# Variants of a minibinder against CbiX

The target is the cobalamin biosynthesis protein CbiX from Sphaerotilaceae.

Target sequence: MSRALILLAHGARNPAWAAPFEAVVERIRAVQPALTVRLAFLELMPPDLTTVLHELAEAGTTDIEVMPMFLGGAGHVLRDVPPILEAVQAERDLRIHMHPALGQWAGMVEAMAAVCLSVLQGPRP

Starting binder sequence: SMTIAEQIDQTESQLDSTPNEMQAGYFYLAWMAAEGNNDEEAIQQTYDDIAQLEQEAKALKKKLAELKAQAQ

A model of the two together, with the target as the first chain:
Amino acid sequence: MSRALILLAHGARNPAWAAPFEAVVERIRAVQPALTVRLAFLELMPPDLTTVLHELAEAGTTDIEVMPMFLGGAGHVLRDVPPILEAVQAERDLRIHMHPALGQWAGMVEAMAAVCLSVLQGPRP
Amino acid sequence: SMTIAEQIDQTESQLDSTPNEMQAGYFYLAWMAAEGNNDEEAIQQTYDDIAQLEQEAKALKKKLAELKAQAQ
């Protein structure tokens, strides 16, 4: 099986704003070095989702999981993504699974709660 | 030339995209803080860019309201 993970972010006019998403990719690679993981953007920055999908197919990937990196407000994004996937699948033999946005996962709520609680551990000025 | 309905759809799409870009800007500020990165120029530029996105969103909201009024 040749499976890859795509983290799908919106993009920004300032490419430096990708850095936190790049940090997430690097953390995933550190945990699972054999996993193919890519960062793709919907707008404003390369690489776009179409480019990443074609590159993965050319590299022999057969199965792709897409994780939308949004905390909320993903309705319009979800409308724009399926046509992109369908267009690539018309040219490539890929199975692509679009997951719920990052903010919809119970694990994300738990992580946010843990971070909030961590402020109680630090010294007070 | 675009119909009023097409202009409404385009404007709504642009307005939906603006908060997602702003979210990336705020995430970048938070990530710099977590890393102990005190690059004052990058921080100020990020705030300026977010403020510009806020102005763009206000203009898009006004344009959308005008377009919807024309669609009556």

All structures and binding outcomes described here are computed predictions, not measurements.

Trial 1. Is predicted binding to the target diminished in the binder's Y28→W variant? Result: Yes, greatly diminished relative to the starting design. Y28, in the binder's first helix, rests against target A16, W17, A19 and P20. With tryptophan there, the binder cannot be placed on the target with confidence, so there are no new contacts to compare. The larger double ring may not fit against this helical stretch of the target. Y28 stays.

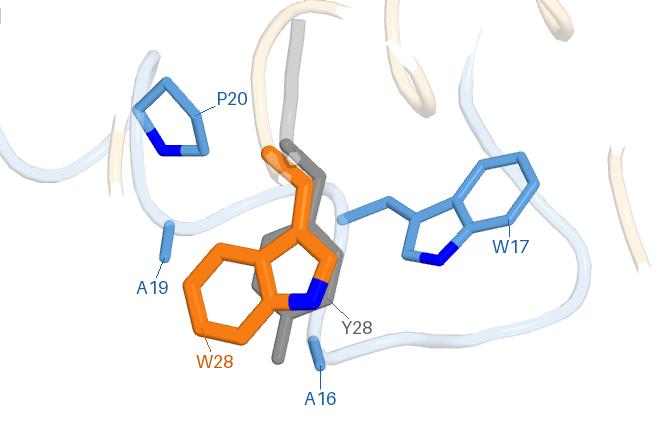
Y28→W is shown with the old side chain in gray, the new one in orange, and target A16, W17, A19 and P20 in blue. Throughout, dashed lines are the polar contacts of just the one model drawn; the text goes by what most predictions agree on, which may be fewer bonds.

Trial 2. Does T46→S make this binder a better binder in the predictions? Result: Yes, it does. T46, in the binder's second helix, lies against target W17, and serine keeps that contact while adding a hydrogen bond to it. Losing the methyl group may free the hydroxyl to approach the indole ring. Elsewhere, binder A24 comes to rest on target W17, while binder Q23 gains contact with target L71 and a hydrogen bond to the backbone of target M69. The change is carried forward.

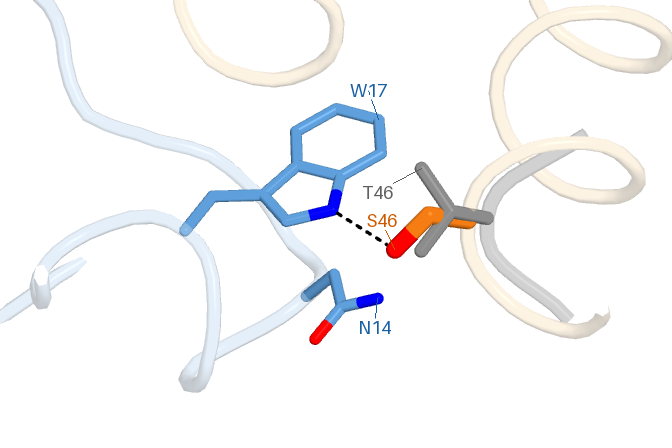
T46→S is shown with target N14 and W17.

Trial 3. True or false: relative to the best design so far, E21→L would be expected to favor binding to the target. Result: False; it is expected to disfavor binding. E21, in the binder's first helix, touches target A12 and holds target R13 through both a salt bridge and a backbone hydrogen bond. Leucine can form neither bond and leans on target H10 instead. Binder A24 also loses its contact with target W17. A new salt bridge between binder D9 and target R79 apparently does not make up for these losses, and E21 stays.

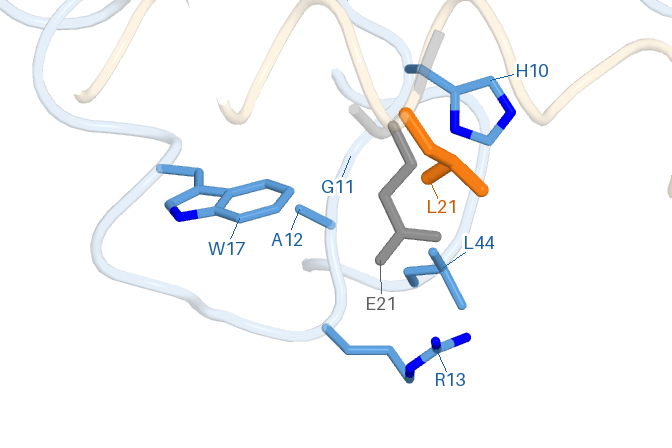
E21→L is shown with target H10, G11, A12, R13, W17 and L44.

Trial 4. Is modelled binding diminished in the A24→F variant? Result: Yes, greatly diminished. A24, in the binder's first helix, sits against target W17. Phenylalanine keeps that contact and also reaches target A9, G11, A12, A18, F21 and F41, while binder S17 gains a hydrogen bond to target E43. However, binder Q23 loses its packing against target L71 and its hydrogen bonds to the backbone of target M69 and L71. The ring may wedge the helix out of position, at a cost the extra contacts cannot repay. The change is dropped.

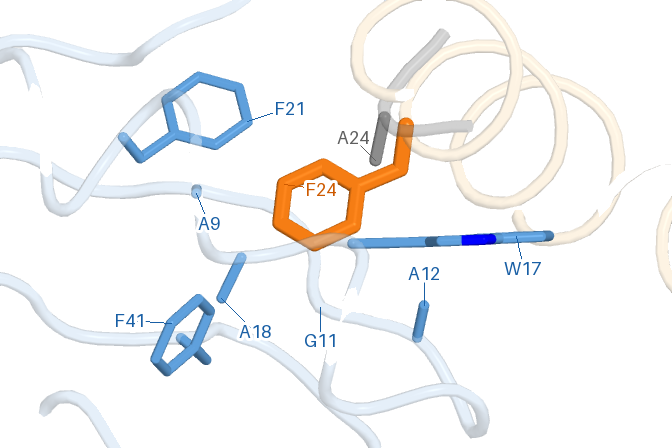
A24→F is shown with target A9, G11, A12, W17, A18, F21 and F41.

Trial 5. Does A24→L make this a better binder by prediction? Result: No, a worse one. Where alanine meets only target W17, leucine also meets G11 and F21. As with phenylalanine, binder S17 gains a hydrogen bond to target E43, and binder Q23 loses its hold on target M69 and L71. The smaller penalty for the smaller replacement suggests that space is limited at this point on the first helix. A24 stays.

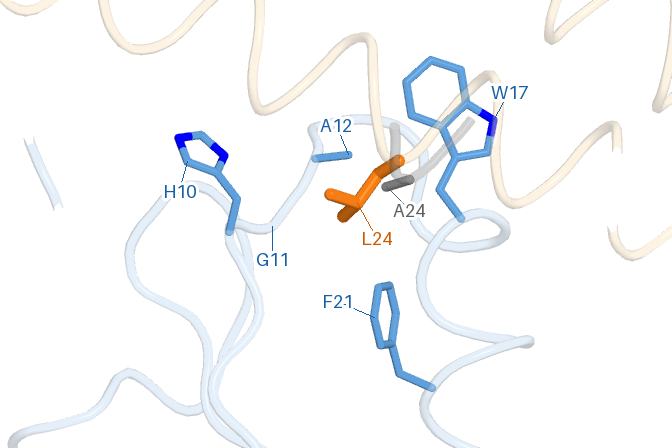
A24→L is shown with target H10, G11, A12, W17 and F21.

Trial 6. True or false: relative to the best design so far, N20→Q would favor predicted binding. Result: True. N20, in the binder's first helix, lies against target H10 and F70. Glutamine keeps those contacts, adds target A74 and V77, and hydrogen-bonds to the backbone of target G72 and G73. Its extra methylene probably brings the amide within reach of this glycine-rich loop, where backbone groups are readily accessible. Binder Q23 gives up its hydrogen bond to target M69, apparently an affordable loss. The change is carried forward with T46→S.

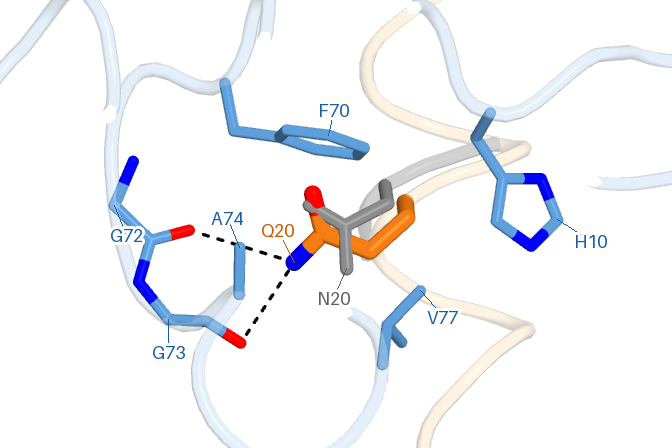
N20→Q is shown with target H10, F70, G72, G73, A74 and V77.

Trial 7. Is computed binding diminished in the D49→E variant? Result: No, it is about the same. D49, in the binder's second helix, hydrogen-bonds to target N14 and rests against target W17. Glutamate does both and also packs against N14. Either acid seems able to do the job, with no clear reward for extra length, so D49 stays.

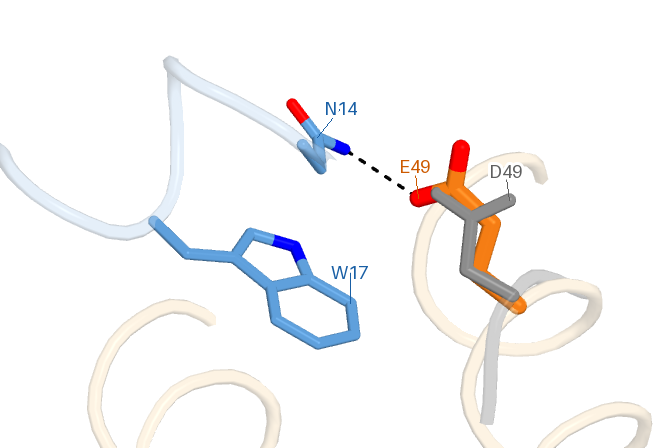
D49→E is shown with target N14 and W17.

Trial 8. Is S13→D predicted to make this a better binder? Result: No, it is essentially no different. S13, in the binder's first helix, only grazes target R79, and aspartate only grazes target H76. A negative charge near an arginine could form a salt bridge, but none appears in the model. The change is not kept.

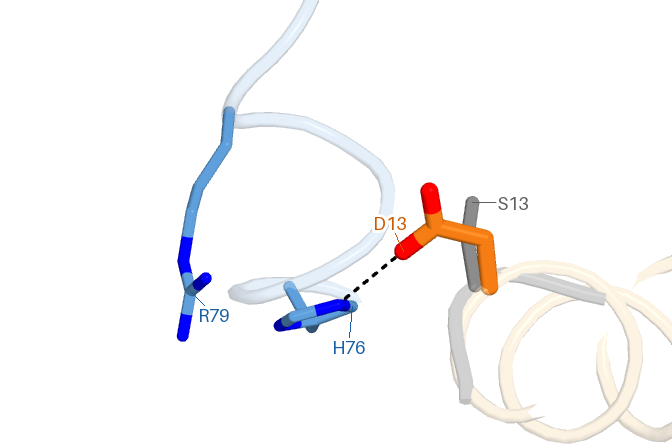
S13→D is shown with target H76 and R79.

Trial 9. True or false: relative to the best design so far, L53→D would favor modelled binding. Result: False; it is predicted to disfavor binding strongly. L53, in the binder's second helix, presses against target W17. Aspartate abandons that contact for a salt bridge with target R13, while binder E21 picks up contact with W17. The likely cost is that a charge replaces nonpolar cover beside the indole ring. The new salt bridge may also add little, since R13 already has acidic partners. L53 stays.

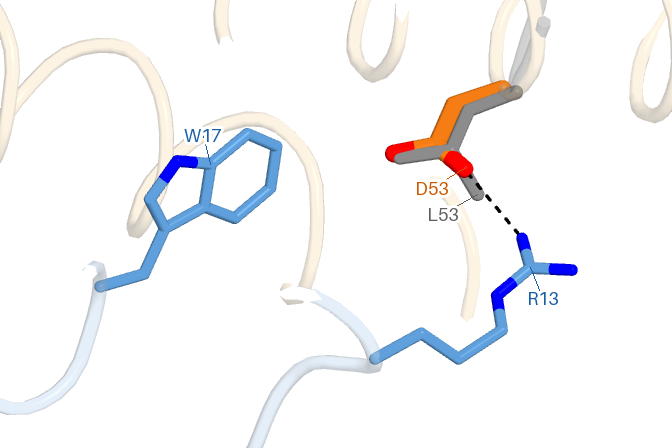
L53→D is shown with target R13 and W17.

Trial 10. Is predicted binding diminished in the E21→A variant? Result: Yes, greatly diminished. In the best design so far, E21 of the binder's first helix contacts target A12 and L44 and bonds to both the side chain and the backbone of target R13. Alanine merely brushes target H10, G11 and W17. Together with the leucine variant, this suggests that the polar bonds to R13 matter, and that losing side-chain packing as well deepens the penalty. E21 stays.

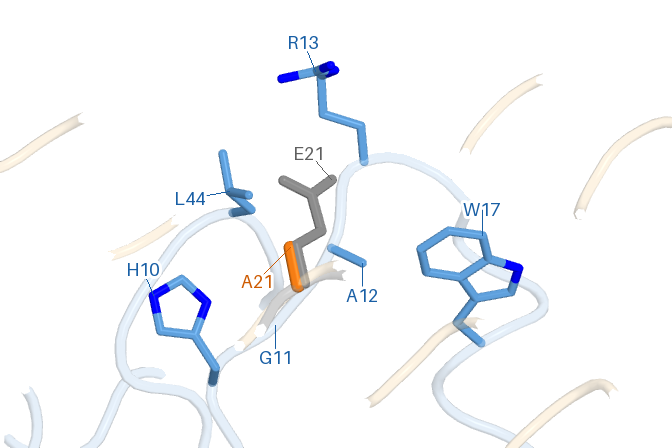
E21→A is shown with target H10, G11, A12, R13, W17 and L44.

Trial 11. Does Q23→M make this a better binder in the model? Result: No, a worse one. In the best design so far, Q23 of the binder's first helix makes only glancing contact with target L71 and G72. Methionine sits just as lightly against target F21 and M69, and binder Y28 gains contact with target A19. These contacts do not explain the decline, although a polar amide may suit the nearby loop backbone better than a nonpolar chain does. Q23 stays.

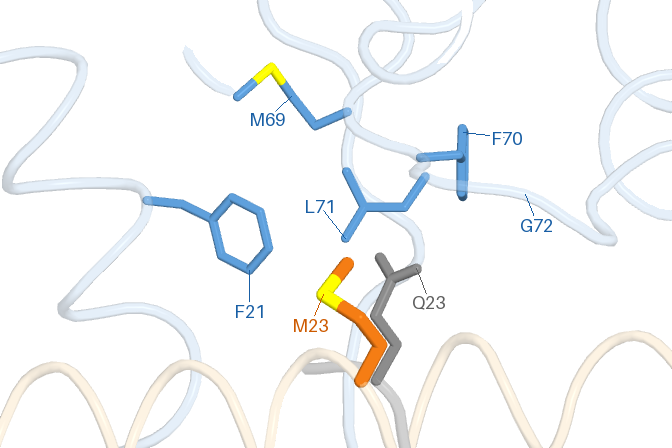
Q23→M is shown with target F21, M69, F70, L71 and G72.

Trial 12. True or false: relative to the best design so far, P19→K would be expected to favor binding. Result: True. Neither proline nor lysine at this position in the binder's first helix makes lasting contact with the target, so contacts do not account for the gain. Proline lacks the backbone NH needed for helical hydrogen bonding, and replacing it may steady the segment that presents binder Q20 and E21. The change is carried forward with T46→S and N20→Q.

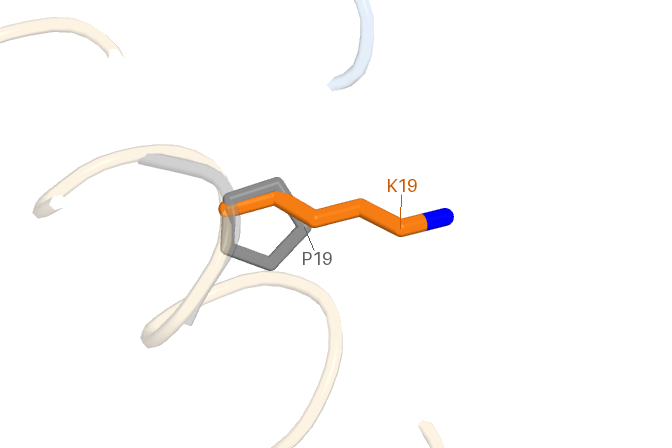
P19→K is shown with no target residue near enough to be drawn.

Trial 13. Is modelled binding diminished in the F27→W variant? Result: No, it is roughly unchanged. F27, in the binder's first helix, lies against target P20 and F21. Tryptophan keeps both and extends to target V24, while binder A24 gains contact with target W17. This nonpolar patch seems to accept a larger ring without rewarding it, and F27 stays.

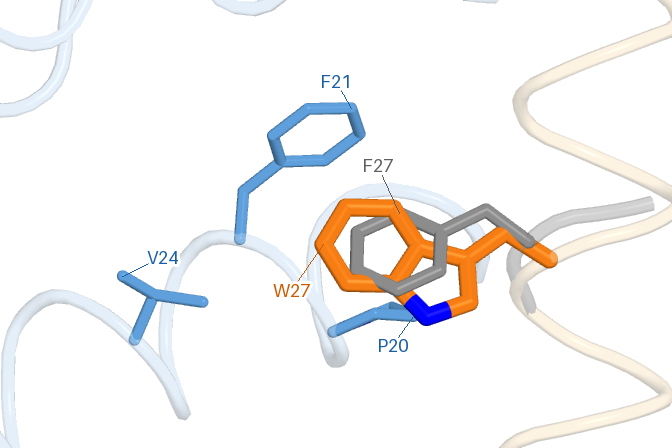
F27→W is shown with target P20, F21 and V24.

Trial 14. Is S13→H expected to make this a better binder? Result: No, it is much the same. In the best design so far, S13 of the binder's first helix now hydrogen-bonds to target R79. Histidine instead rests against target H76 and D80 and hydrogen-bonds to D80. The exchange of polar partners appears to be an even one, so S13 stays.

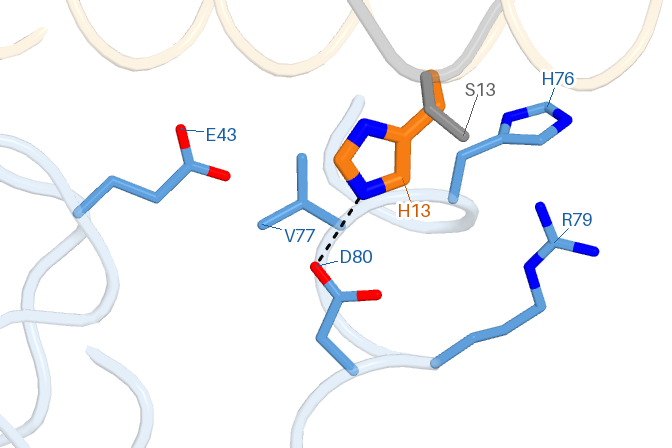
S13→H is shown with target E43, H76, V77, R79 and D80.

Trial 15. True or false: relative to the best design so far, W31→Y would favor computed binding. Result: False; predicted binding is essentially unaffected. W31, in the binder's first helix, covers target A19, P20 and A23, and tyrosine covers the same residues. Either aromatic face seems broad enough for these small nonpolar side chains. W31 stays.

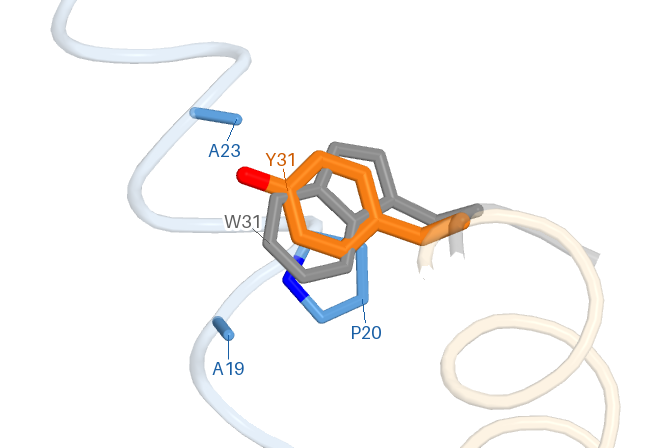
W31→Y is shown with target A19, P20 and A23.

Trial 16. Is predicted binding diminished in the D9→Q variant? Result: No, it holds about level. D9, in the binder's first helix, forms a salt bridge with target R79, which glutamine only skims. The bridge probably contributes little, as is common at the edge of an interface, where water competes for charged groups. The change is not kept.

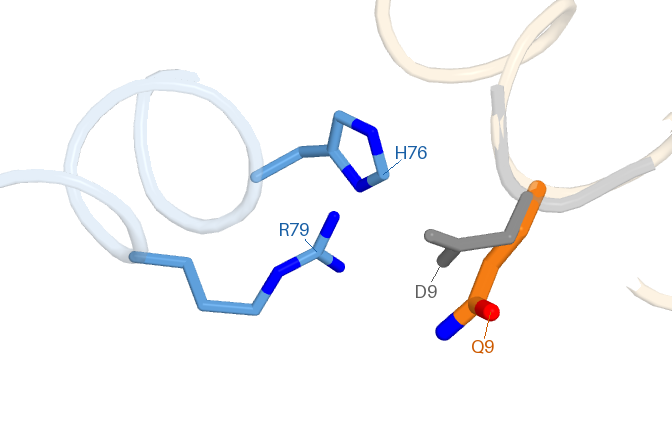
D9→Q is shown with target H76 and R79.

The best design overall carries P19→K + N20→Q + T46→S. It is predicted to bind far better than the starting design, and its interface is modelled with confidence.

Final binder sequence: SMTIAEQIDQTESQLDSTKQEMQAGYFYLAWMAAEGNNDEEAIQQSYDDIAQLEQEAKALKKKLAELKAQAQ

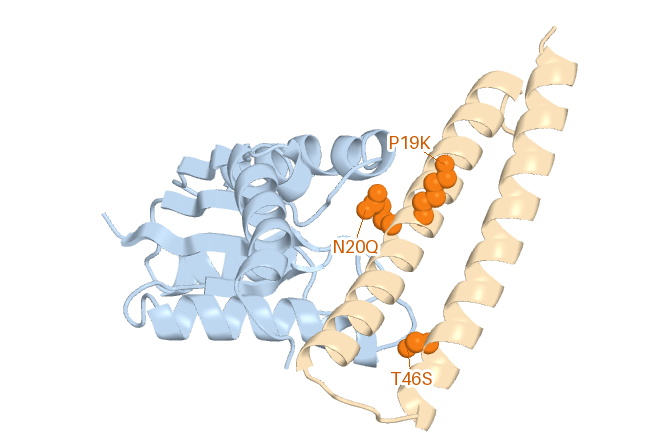
The whole final complex is shown with the target in pale blue, the binder in pale orange, and the side chains from P19→K + N20→Q + T46→S as orange spheres.

The predictions favor a binder that surrounds target W17 and meets the neighboring loops with well-placed polar groups. Around W17, they favor a small alanine at binder position 24, tyrosine at 28, a hydrogen-bonding serine at 46 and a nonpolar leucine at 53, with either aspartate or glutamate at 49. At the loops, they favor glutamate at binder position 21 to hold target R13, and glutamine at 20 to reach the backbone of target G72 and G73. Binder E56 also pairs with target R13, and binder E12 and D16 engage target H76, though no trial tests these positions.

Aromatic rings at binder positions 27 and 31 cover the nonpolar patch around target P20, where phenylalanine or tryptophan serves at 27 and tryptophan or tyrosine at 31. Binder positions 9 and 13 tolerate the polar replacements tried. Lysine is favored over proline at 19, perhaps because it better supports the helix. The predictions argue against bulk at binder position 24, tryptophan at 28, leucine or alanine at 21, methionine at 23 and aspartate at 53.